The target was a metal-dependent transcriptional regulator from Actinomycetota.

Target sequence: MATAEEYPLGVPVDTLSDVTVTAEHHPAFEEYCECIYEMREDNAEVIQARLAERLDVSRASVSEMVKRLESAGLVRVDATHLLLTDTGEALAARIVRRHRLAERFLTDVIGLPWSQAHHEACRWEHVISDDVEAGLVRLLGNPATCPHGNPIPGSPKSAIATTSLSTVAAGTSCTVVRIPEDIEEHETALAELERDHVVPGRRCTVVRHNKSDSLIVVHDTPTN

Starting minibinder sequence: MTEEERKRERRERLMREYALKVVPTGEPILSEEEAERLARAPGALVLRPYKDDDFKFKSEPVKV

A model of the two together, with the target as the first chain:
């Protein structure tokens, strides 16, 4: 029979039995808390209708899950707005951190396109262990941001103060800093931005804002 | 509030909340004429929501 030394993490057999019988996390709780965290990052109104839109689920499903999140002590409802509790905040930050570390690894080391890396990270975030998270940090050099410029929770560097491109005066030169998470949820949009070199660090100029769109020029694109 | 006004406010919210986040470089602001000249150069893109009520944006090369 194998000894504890043959298991890299040193986990005893009876501990493994407990893990397989009693799951300590709830993936749906994680997704909802993560979504609330990201909506706050994007300065979106954190209400149930907007949560339903982001998660692509019914308002009835959101209403039921919010009650469960409250009972679990993860979320509090303040008038119409949803707030993370201290416990919910810790859970959300951990999931967002694992998501963004996974994206960085999958993009920078494995070489996946942005949309594929994002899709994988959405699954990995729920199952990454503390040990794998620490290993990713060491491998990647404690990155401050994901490939899309979104801050990694727990990173020693603060998010850079930014403004929305839509509010920048015509003729202004800008540097792209981050792509909001809701854009990332659309695989075609993410792939198009990557194709067109709309990436963190890239310079662009706003030519004009129309009623329904903005015309920009992306500079310093790689030559073909 | 009318239905048209409600749709306009929603679109304005989407443009504010989901637009790319940037930092101005501090370089001199181009005149309207010089900025429009750039629109004919390689790298010109149109950024718009994927439908009026969608929460997602796309980039689209300018046709020349």
């Amino acid at each position: 029979m194998a000894t504890a030394e043959e298991y890299p993490l040193g986990v005893p057999v009876d501990t493994l039995s407990d893990v397989t019988v009693t799951a300590e996390h709830h993936p749906a709780f994680e997704e909802y808390c993560e979504c609330i965290y990201e909506m706050r990052e994007d300065n979106a109104e954190v209400i149930q209708a907007r949560l339903a839109e982001r998660l692509d689920v019914s308002r009835a499903s959101v209403s039921e899950m919010v009650k469960r999140l409250e009972s679990a002590g993860l979320v509090r409802v303040d008038a119409t707005h949803l707030l993370l509790t201290d416990t919910g905040e810790a859970l959300a930050a951990r999931i967002v951190r694992r998501h963004r570390l996974a994206e960085r690894f999958l993009t920078d080391v494995i070489g996946l396109p942005w949309s594929q890396a994002h899709h994988e990270a959405c699954r990995w975030e729920h199952v990454i262990s503390d040990d794998v998270e620490a290993g990713l940090v060491r491998l990647l050099g404690n990155p401050a941001t994901c490939p899309h410029g979104n801050p990694i929770p727990g990173s020693p560097k603060s998010a850079i103060a930014t403004t929305s491109l839509s509010t920048v005066a015509a003729g202004t030169s800008c540097t792209v800093v981050r792509i909001p998470e809701d854009i990332e949820e659309h695989e075609t949009a993410l792939a198009e931005l990557e194709r067109d070199h709309v990436v963190p660090g890239r310079r662009c100029t706003v030519v004009r804002h129309n009623k329904s769109d903005s015309l920009i020029v992306v500079h310093d694109t790689p030559t073909n | 509030m009318t239905e048209e006004e409600r749709k306009r406010e929603r679109r304005e919210r989407l443009m504010r909340e989901y637009a790319l986040k940037v930092v101005p470089t501090g370089e001199p602001i181009l005149s309207e004429e010089e900025a429009e000249r750039l629109a004919r150069a390689p790298g010109a893109l149109v950024l718009r929501p994927y439908k009026d009520d969608d929460f997602k944006f796309k980039s689209e090369p300018v046709k020349v």

All structures and binding outcomes described here were computed, and none was measured.

## Round 1: P61R

The P61R variant was predicted to bind on par with the starting design. In the binder's third strand, proline had only grazed target R195 and D196, whereas arginine formed a salt bridge with D196. Elsewhere, the bridge from binder R10 to target E53 disappeared, possibly offsetting the gain. The starting sequence remained the working design.

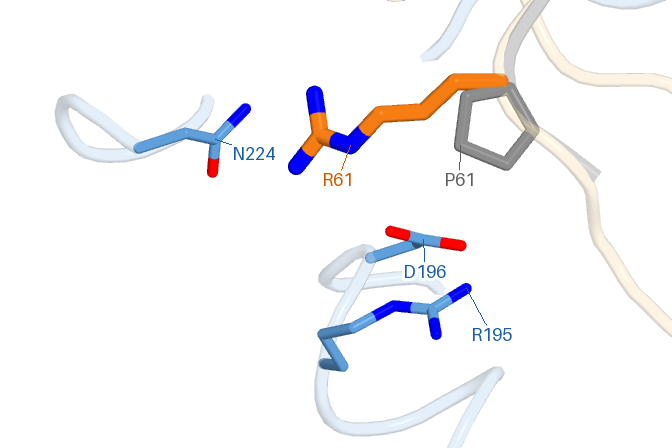
P61R near target R195 and D196, with the old side chain in gray, the new one in orange and target residues in blue. Only one of the repeated predictions is pictured each time, with dashes for its possible hydrogen bonds; the discussion ignores those that don't recur across predictions.

## Round 2: E36R+L45E+E60D

E36R+L45E+E60D sharply reduced predicted binding and was discarded. No reliable complex emerged. Binder E36, in the second helix, had paired with target R208; L45, in the second strand, had rested against target D196 and V218; and E60 had been marginal. Placing like charges beside R208 and D196 plausibly hurt, although the edits were not tested separately.

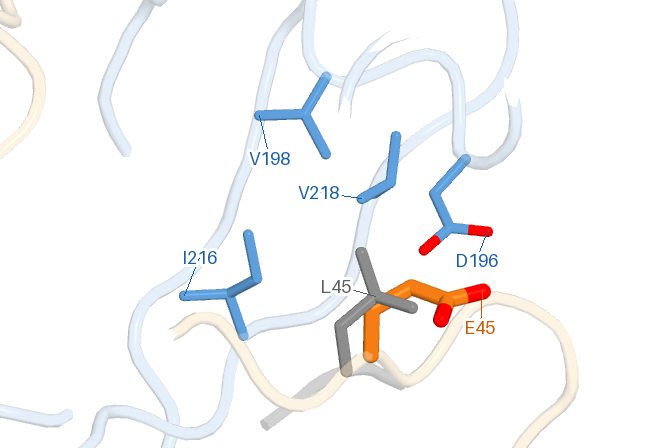
L45E among target D196, V198, I216 and V218.

## Round 3: A39W

When A39W was applied, modelled binding weakened greatly, and the edit was dropped. Alanine in the binder's second helix had fitted against target V207 and L215. The variant could not be placed with confidence, suggesting that this hydrophobic contact had no room for an indole ring.

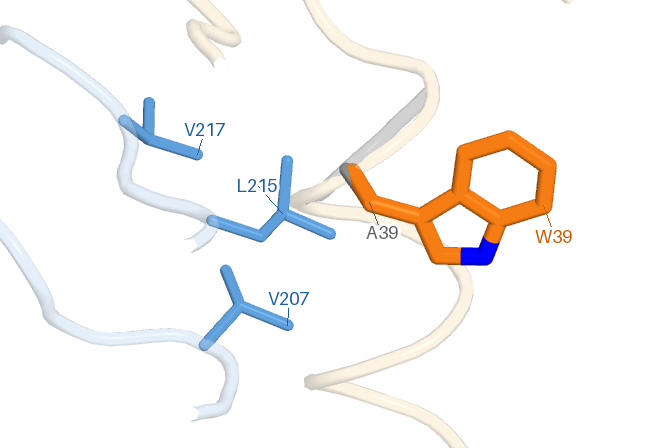
A39W beside target V207, L215 and V217.

## Round 4: P49V

The binder bearing P49V was predicted to hold the target far better than the working design. Proline, in the second strand, had scarcely reached target S212. Valine packed against target S214 and formed a backbone hydrogen bond with it. The strand also shifted register: binder L47 now paired with target I216 instead of S214, and L45 with V218 instead of I216.

Proline lacks an amide hydrogen, while valine has one and favors strands, so the edit probably allowed better pairing along the target's strand. This variant became the working design.

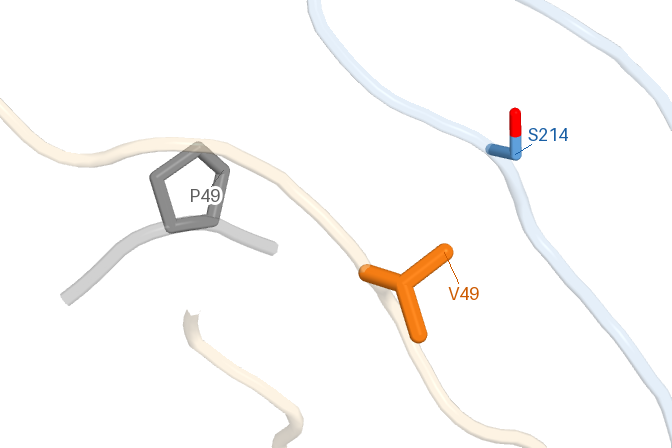
P49V at target S214, with the old binder superimposed on the new pose.

## Round 5: L14H+V22H+V64L

L14H+V22H+V64L gave weaker predicted binding than the working design and was set aside. In the binder's first strand, H22 kept valine's backbone bond to target T163 and its packing on L165, C174 and T175, adding V176. H14 only brushed target R50 and E53, and the terminal L64 settled against target L215. A polar ring may have suited the largely hydrophobic site at position 22 poorly, but the contacts did not clearly explain the decline.

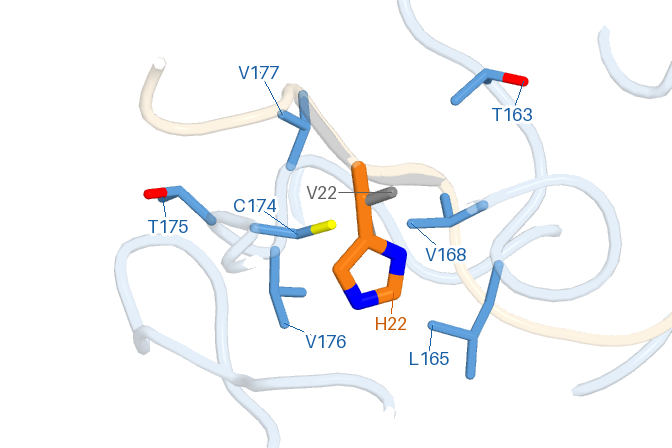
V22H near target T163, L165, C174, T175 and V176.

## Round 6: L20R

L20R cut predicted binding severely, leaving no credible pose, and was not retained. Leucine, in the loop before the binder's first strand, had made a backbone bond with target L165 and packed against L165 and I179. This hydrophobic pocket probably could not accommodate a long, charged side chain.

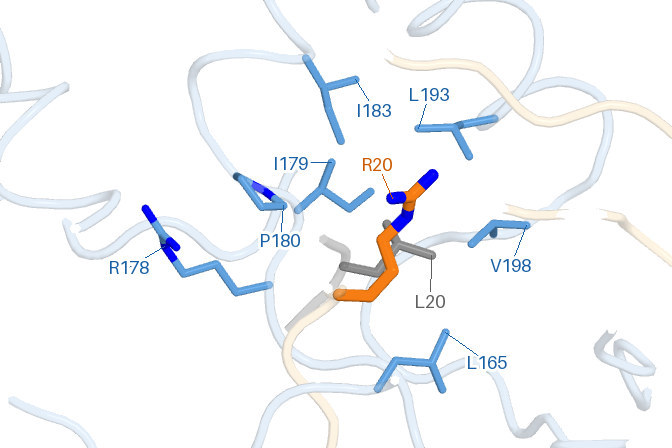
L20R among target L165, I179, I183, L193 and V198.

## Round 7: G26P+S59A+P61R

With G26P+S59A+P61R, modelled binding strengthened, and all three edits entered the working design. Binder loop position 26 made no steady target contact before or after, though proline may have stiffened the loop. A59 kept serine's backbone bonds to target E192 and R195. R61 replaced a glancing contact with packing and a salt bridge to target D196, despite lying near the like-charged R195. Since P61R alone had been neutral before the strand shifted, no single edit could be credited.

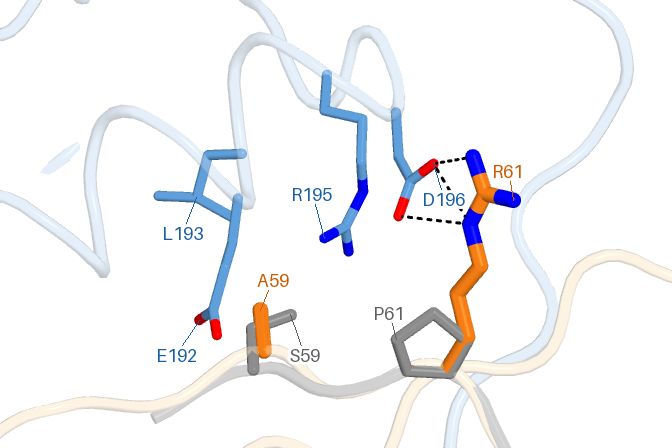
S59A and P61R alongside target E192, L193, R195 and D196.

## Round 8: L20Y+L47F+R61S

The binder bearing L20Y+L47F+R61S was expected to bind far worse than the working design and was rejected. Y20 kept leucine's contacts and also reached target V176, P180 and I183. F47 kept its backbone bond to target I216 but traded packing on V218 for L193, D196, V198 and I216. S61 lost the bridge to target D196 and made a backbone bond to E192. Crowding by the aromatic rings or loss of the charge pair could have outweighed the broader packing.

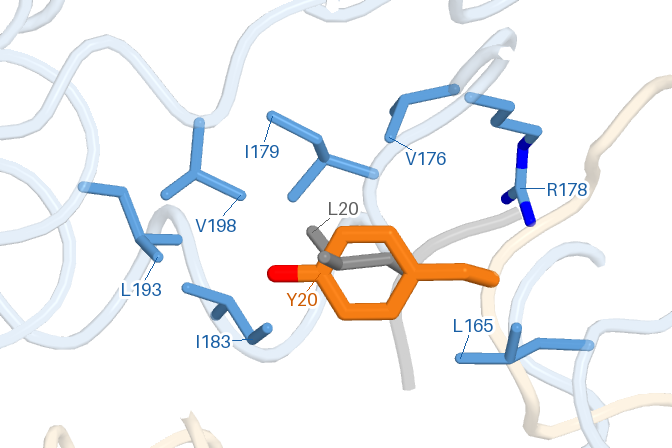
L20Y surrounded by target L165, V176, I179 and I183.

## Round 9: E17F

E17F was predicted to bind more weakly, so the working design stood. Glutamate in the binder's first helix had touched target A44, whereas phenylalanine lay against target D182, an acidic partner poorly suited to a nonpolar ring. Binder R10 also lost its bridge to target E53, suggesting that the helix had been unsettled.

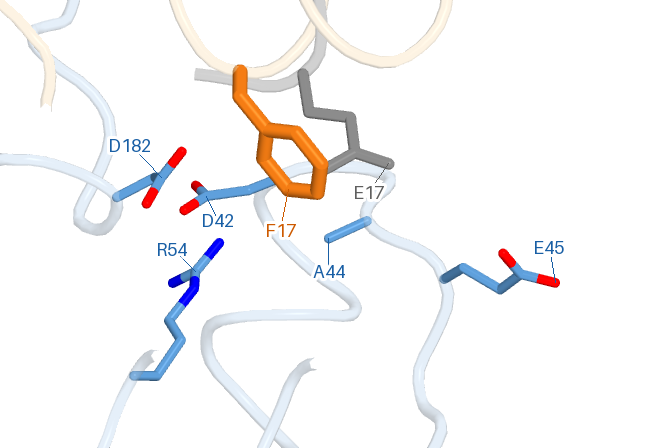
E17F near target D42, A44, R54 and D182.

## Round 10: E17R+L30V+E36Q

E17R+L30V+E36Q lowered computed binding and was not carried forward. Binder R17 still touched target A44, and V30, in a loop, preserved the backbone bond and packing with target G171. Q36 stayed against target V207 but, being neutral, lost the salt bridge to R208. Binder R13 also lost its bridge to target E53. Either loss may have contributed.

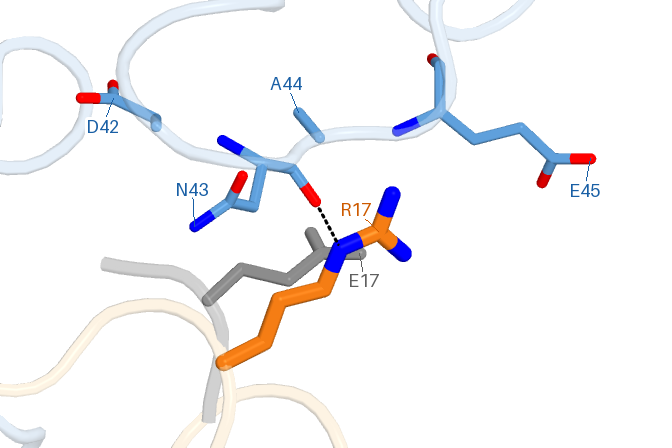
E17R beside target D42, N43, A44 and E45.

## Round 11: E17K+L47I+A59D

After E17K+L47I+A59D, predicted binding weakened drastically, and the working design was kept. No dependable pose remained. Binder E17 had touched target A44, L47 had paired with I216 and packed on V218, and A59 had bonded through its backbone to E192 and R195. Aspartate near target E192 and D196 may have been repelled, or isoleucine's branching may have fitted badly, but the cause was unresolved.

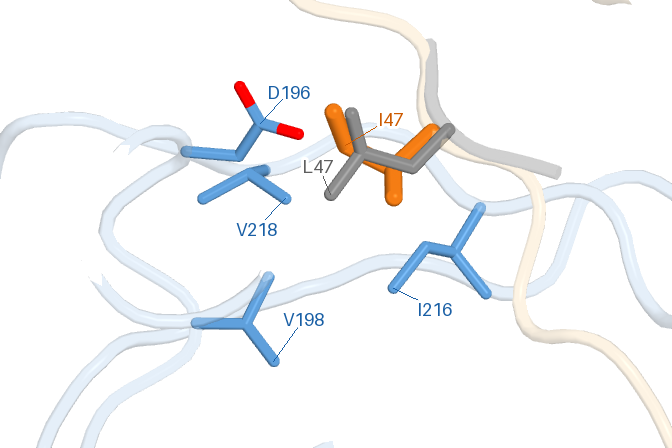
L47I among target D196, V198, I216 and V218.

## Round 12: V46F+Y50H+K58E

The V46F+Y50H+K58E binder was predicted to engage the target far less well and was discarded. In the second strand, F46 added target D213 to valine's contact with L215, while H50 lost tyrosine's packing on D213. In the third strand, K58E replaced a salt bridge to target E192 with a faint contact between two acids. That charge reversal was a plausible cause, though it was not isolated.

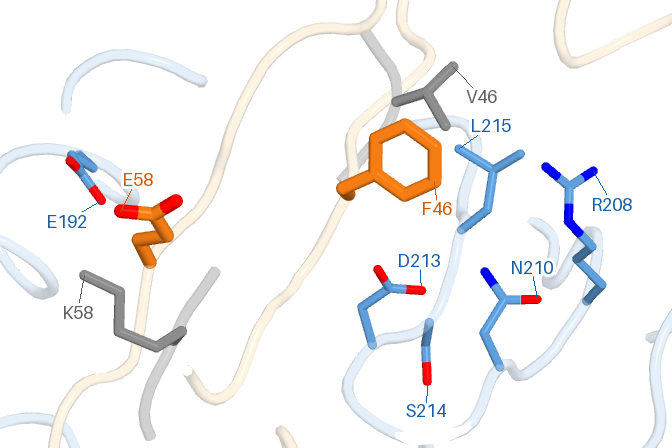
V46F and K58E with target E192, D213 and L215, the old binder superimposed on the new pose.

## Round 13: Y18L

Y18L was expected to bind less strongly than the working design and was dropped. Tyrosine in the binder's first helix had spanned target D42, A44 and D182, whereas leucine reached only D182. The longer ring and its hydroxyl probably suited this broad, acidic surface better.

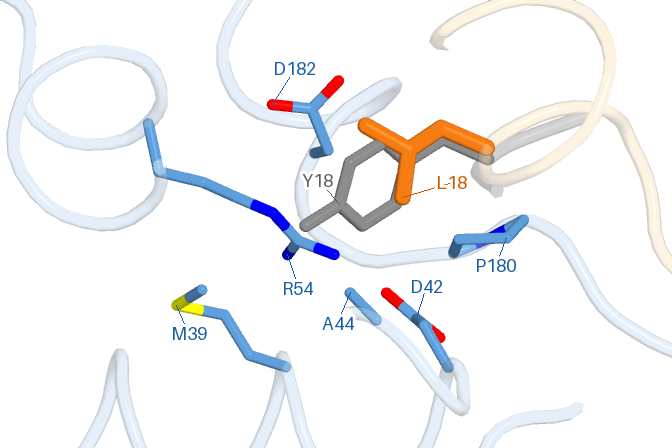
Y18L near target D42, A44 and D182.

## Round 14: L20I+L38F+F57D

L20I+L38F+F57D greatly reduced predicted binding, yielded no trustworthy complex and was not adopted. Binder L20 had packed on target L165 and I179, L38 on T205, V217 and H219, and F57 on I183, A189 and L193. Aspartate at position 57 was chemically the poorest match for such hydrophobic partners, although the shape changes at 20 and 38 could also have mattered.

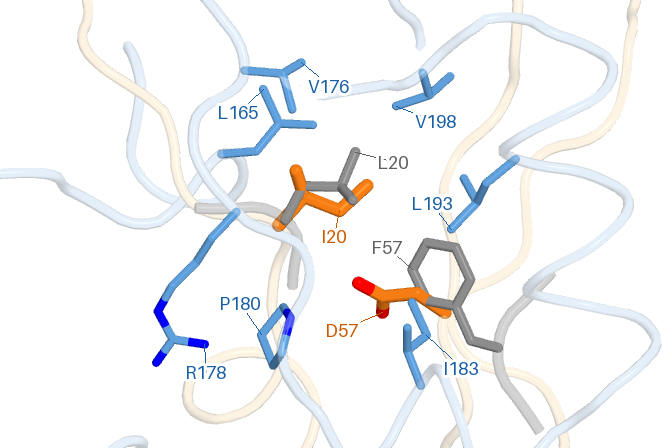
L20I and F57D among target L165, I183, L193 and V198.

## Round 15: V23I

With V23I, modelled binding was essentially unchanged, as was the working design. In the binder's first strand, isoleucine kept valine's backbone bond to target T175 and its packing on T162 and V177, and also reached I160. The site apparently tolerated the extra carbon without benefiting from it.

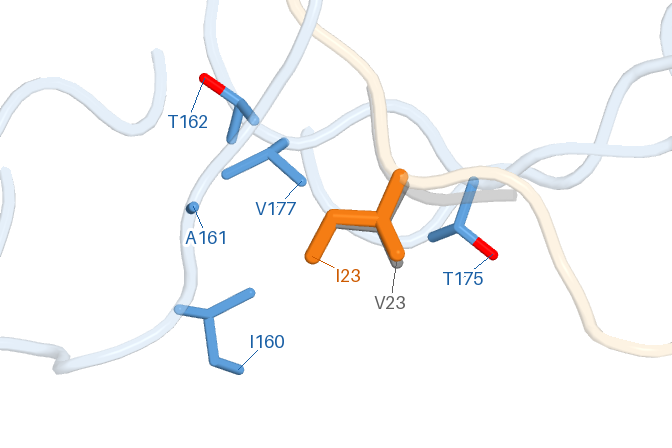
V23I beside target I160, T162, T175 and V177.

## Overall best design

The best design came from round 7 and carried G26P+P49V+S59A+P61R. It was predicted to bind far better than the starting design, with a confidently modelled interface.

Final sequence: MTEEERKRERRERLMREYALKVVPTPEPILSEEEAERLARAPGALVLRVYKDDDFKFKAERVKV

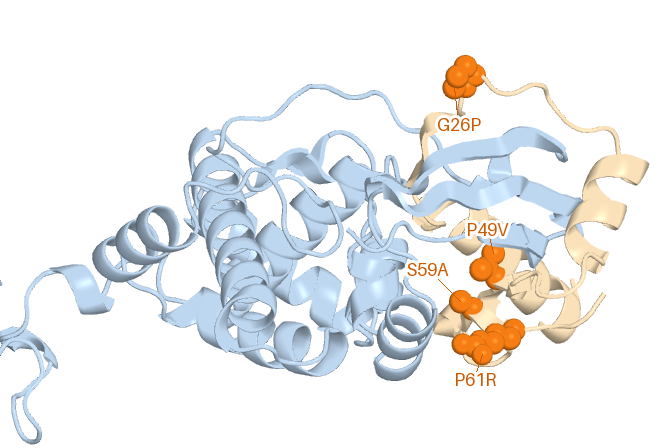
The final complex, with the target in pale blue, the binder in pale orange and side chains that differ from the start as orange spheres.

## What the predictions favored

The predictions favored backbone pairing along two stretches: binder residues 20–25 against target T163, L165 and S173–R178, and binder L45, L47 and V49 against target V218, I216 and S214. The clearest gain came from having a strand-forming valine instead of proline at position 49.

Among binder side chains, single edits supported leucine over arginine at 20, a small alanine at 39, tyrosine at 18 and glutamate over phenylalanine at 17, with valine or isoleucine acceptable at 23. Combined edits suggested, less firmly, keeping V22, L38, L45, L47 and F57 hydrophobic and similar in shape, and preserving the salt bridges from binder E36, K58 and R61 to target R208, E192 and D196.

The changes to avoid were charges in hydrophobic pockets, large rings in tight sites and acids facing the target's E192 and D196. Additional contacts alone did not reliably improve predicted binding.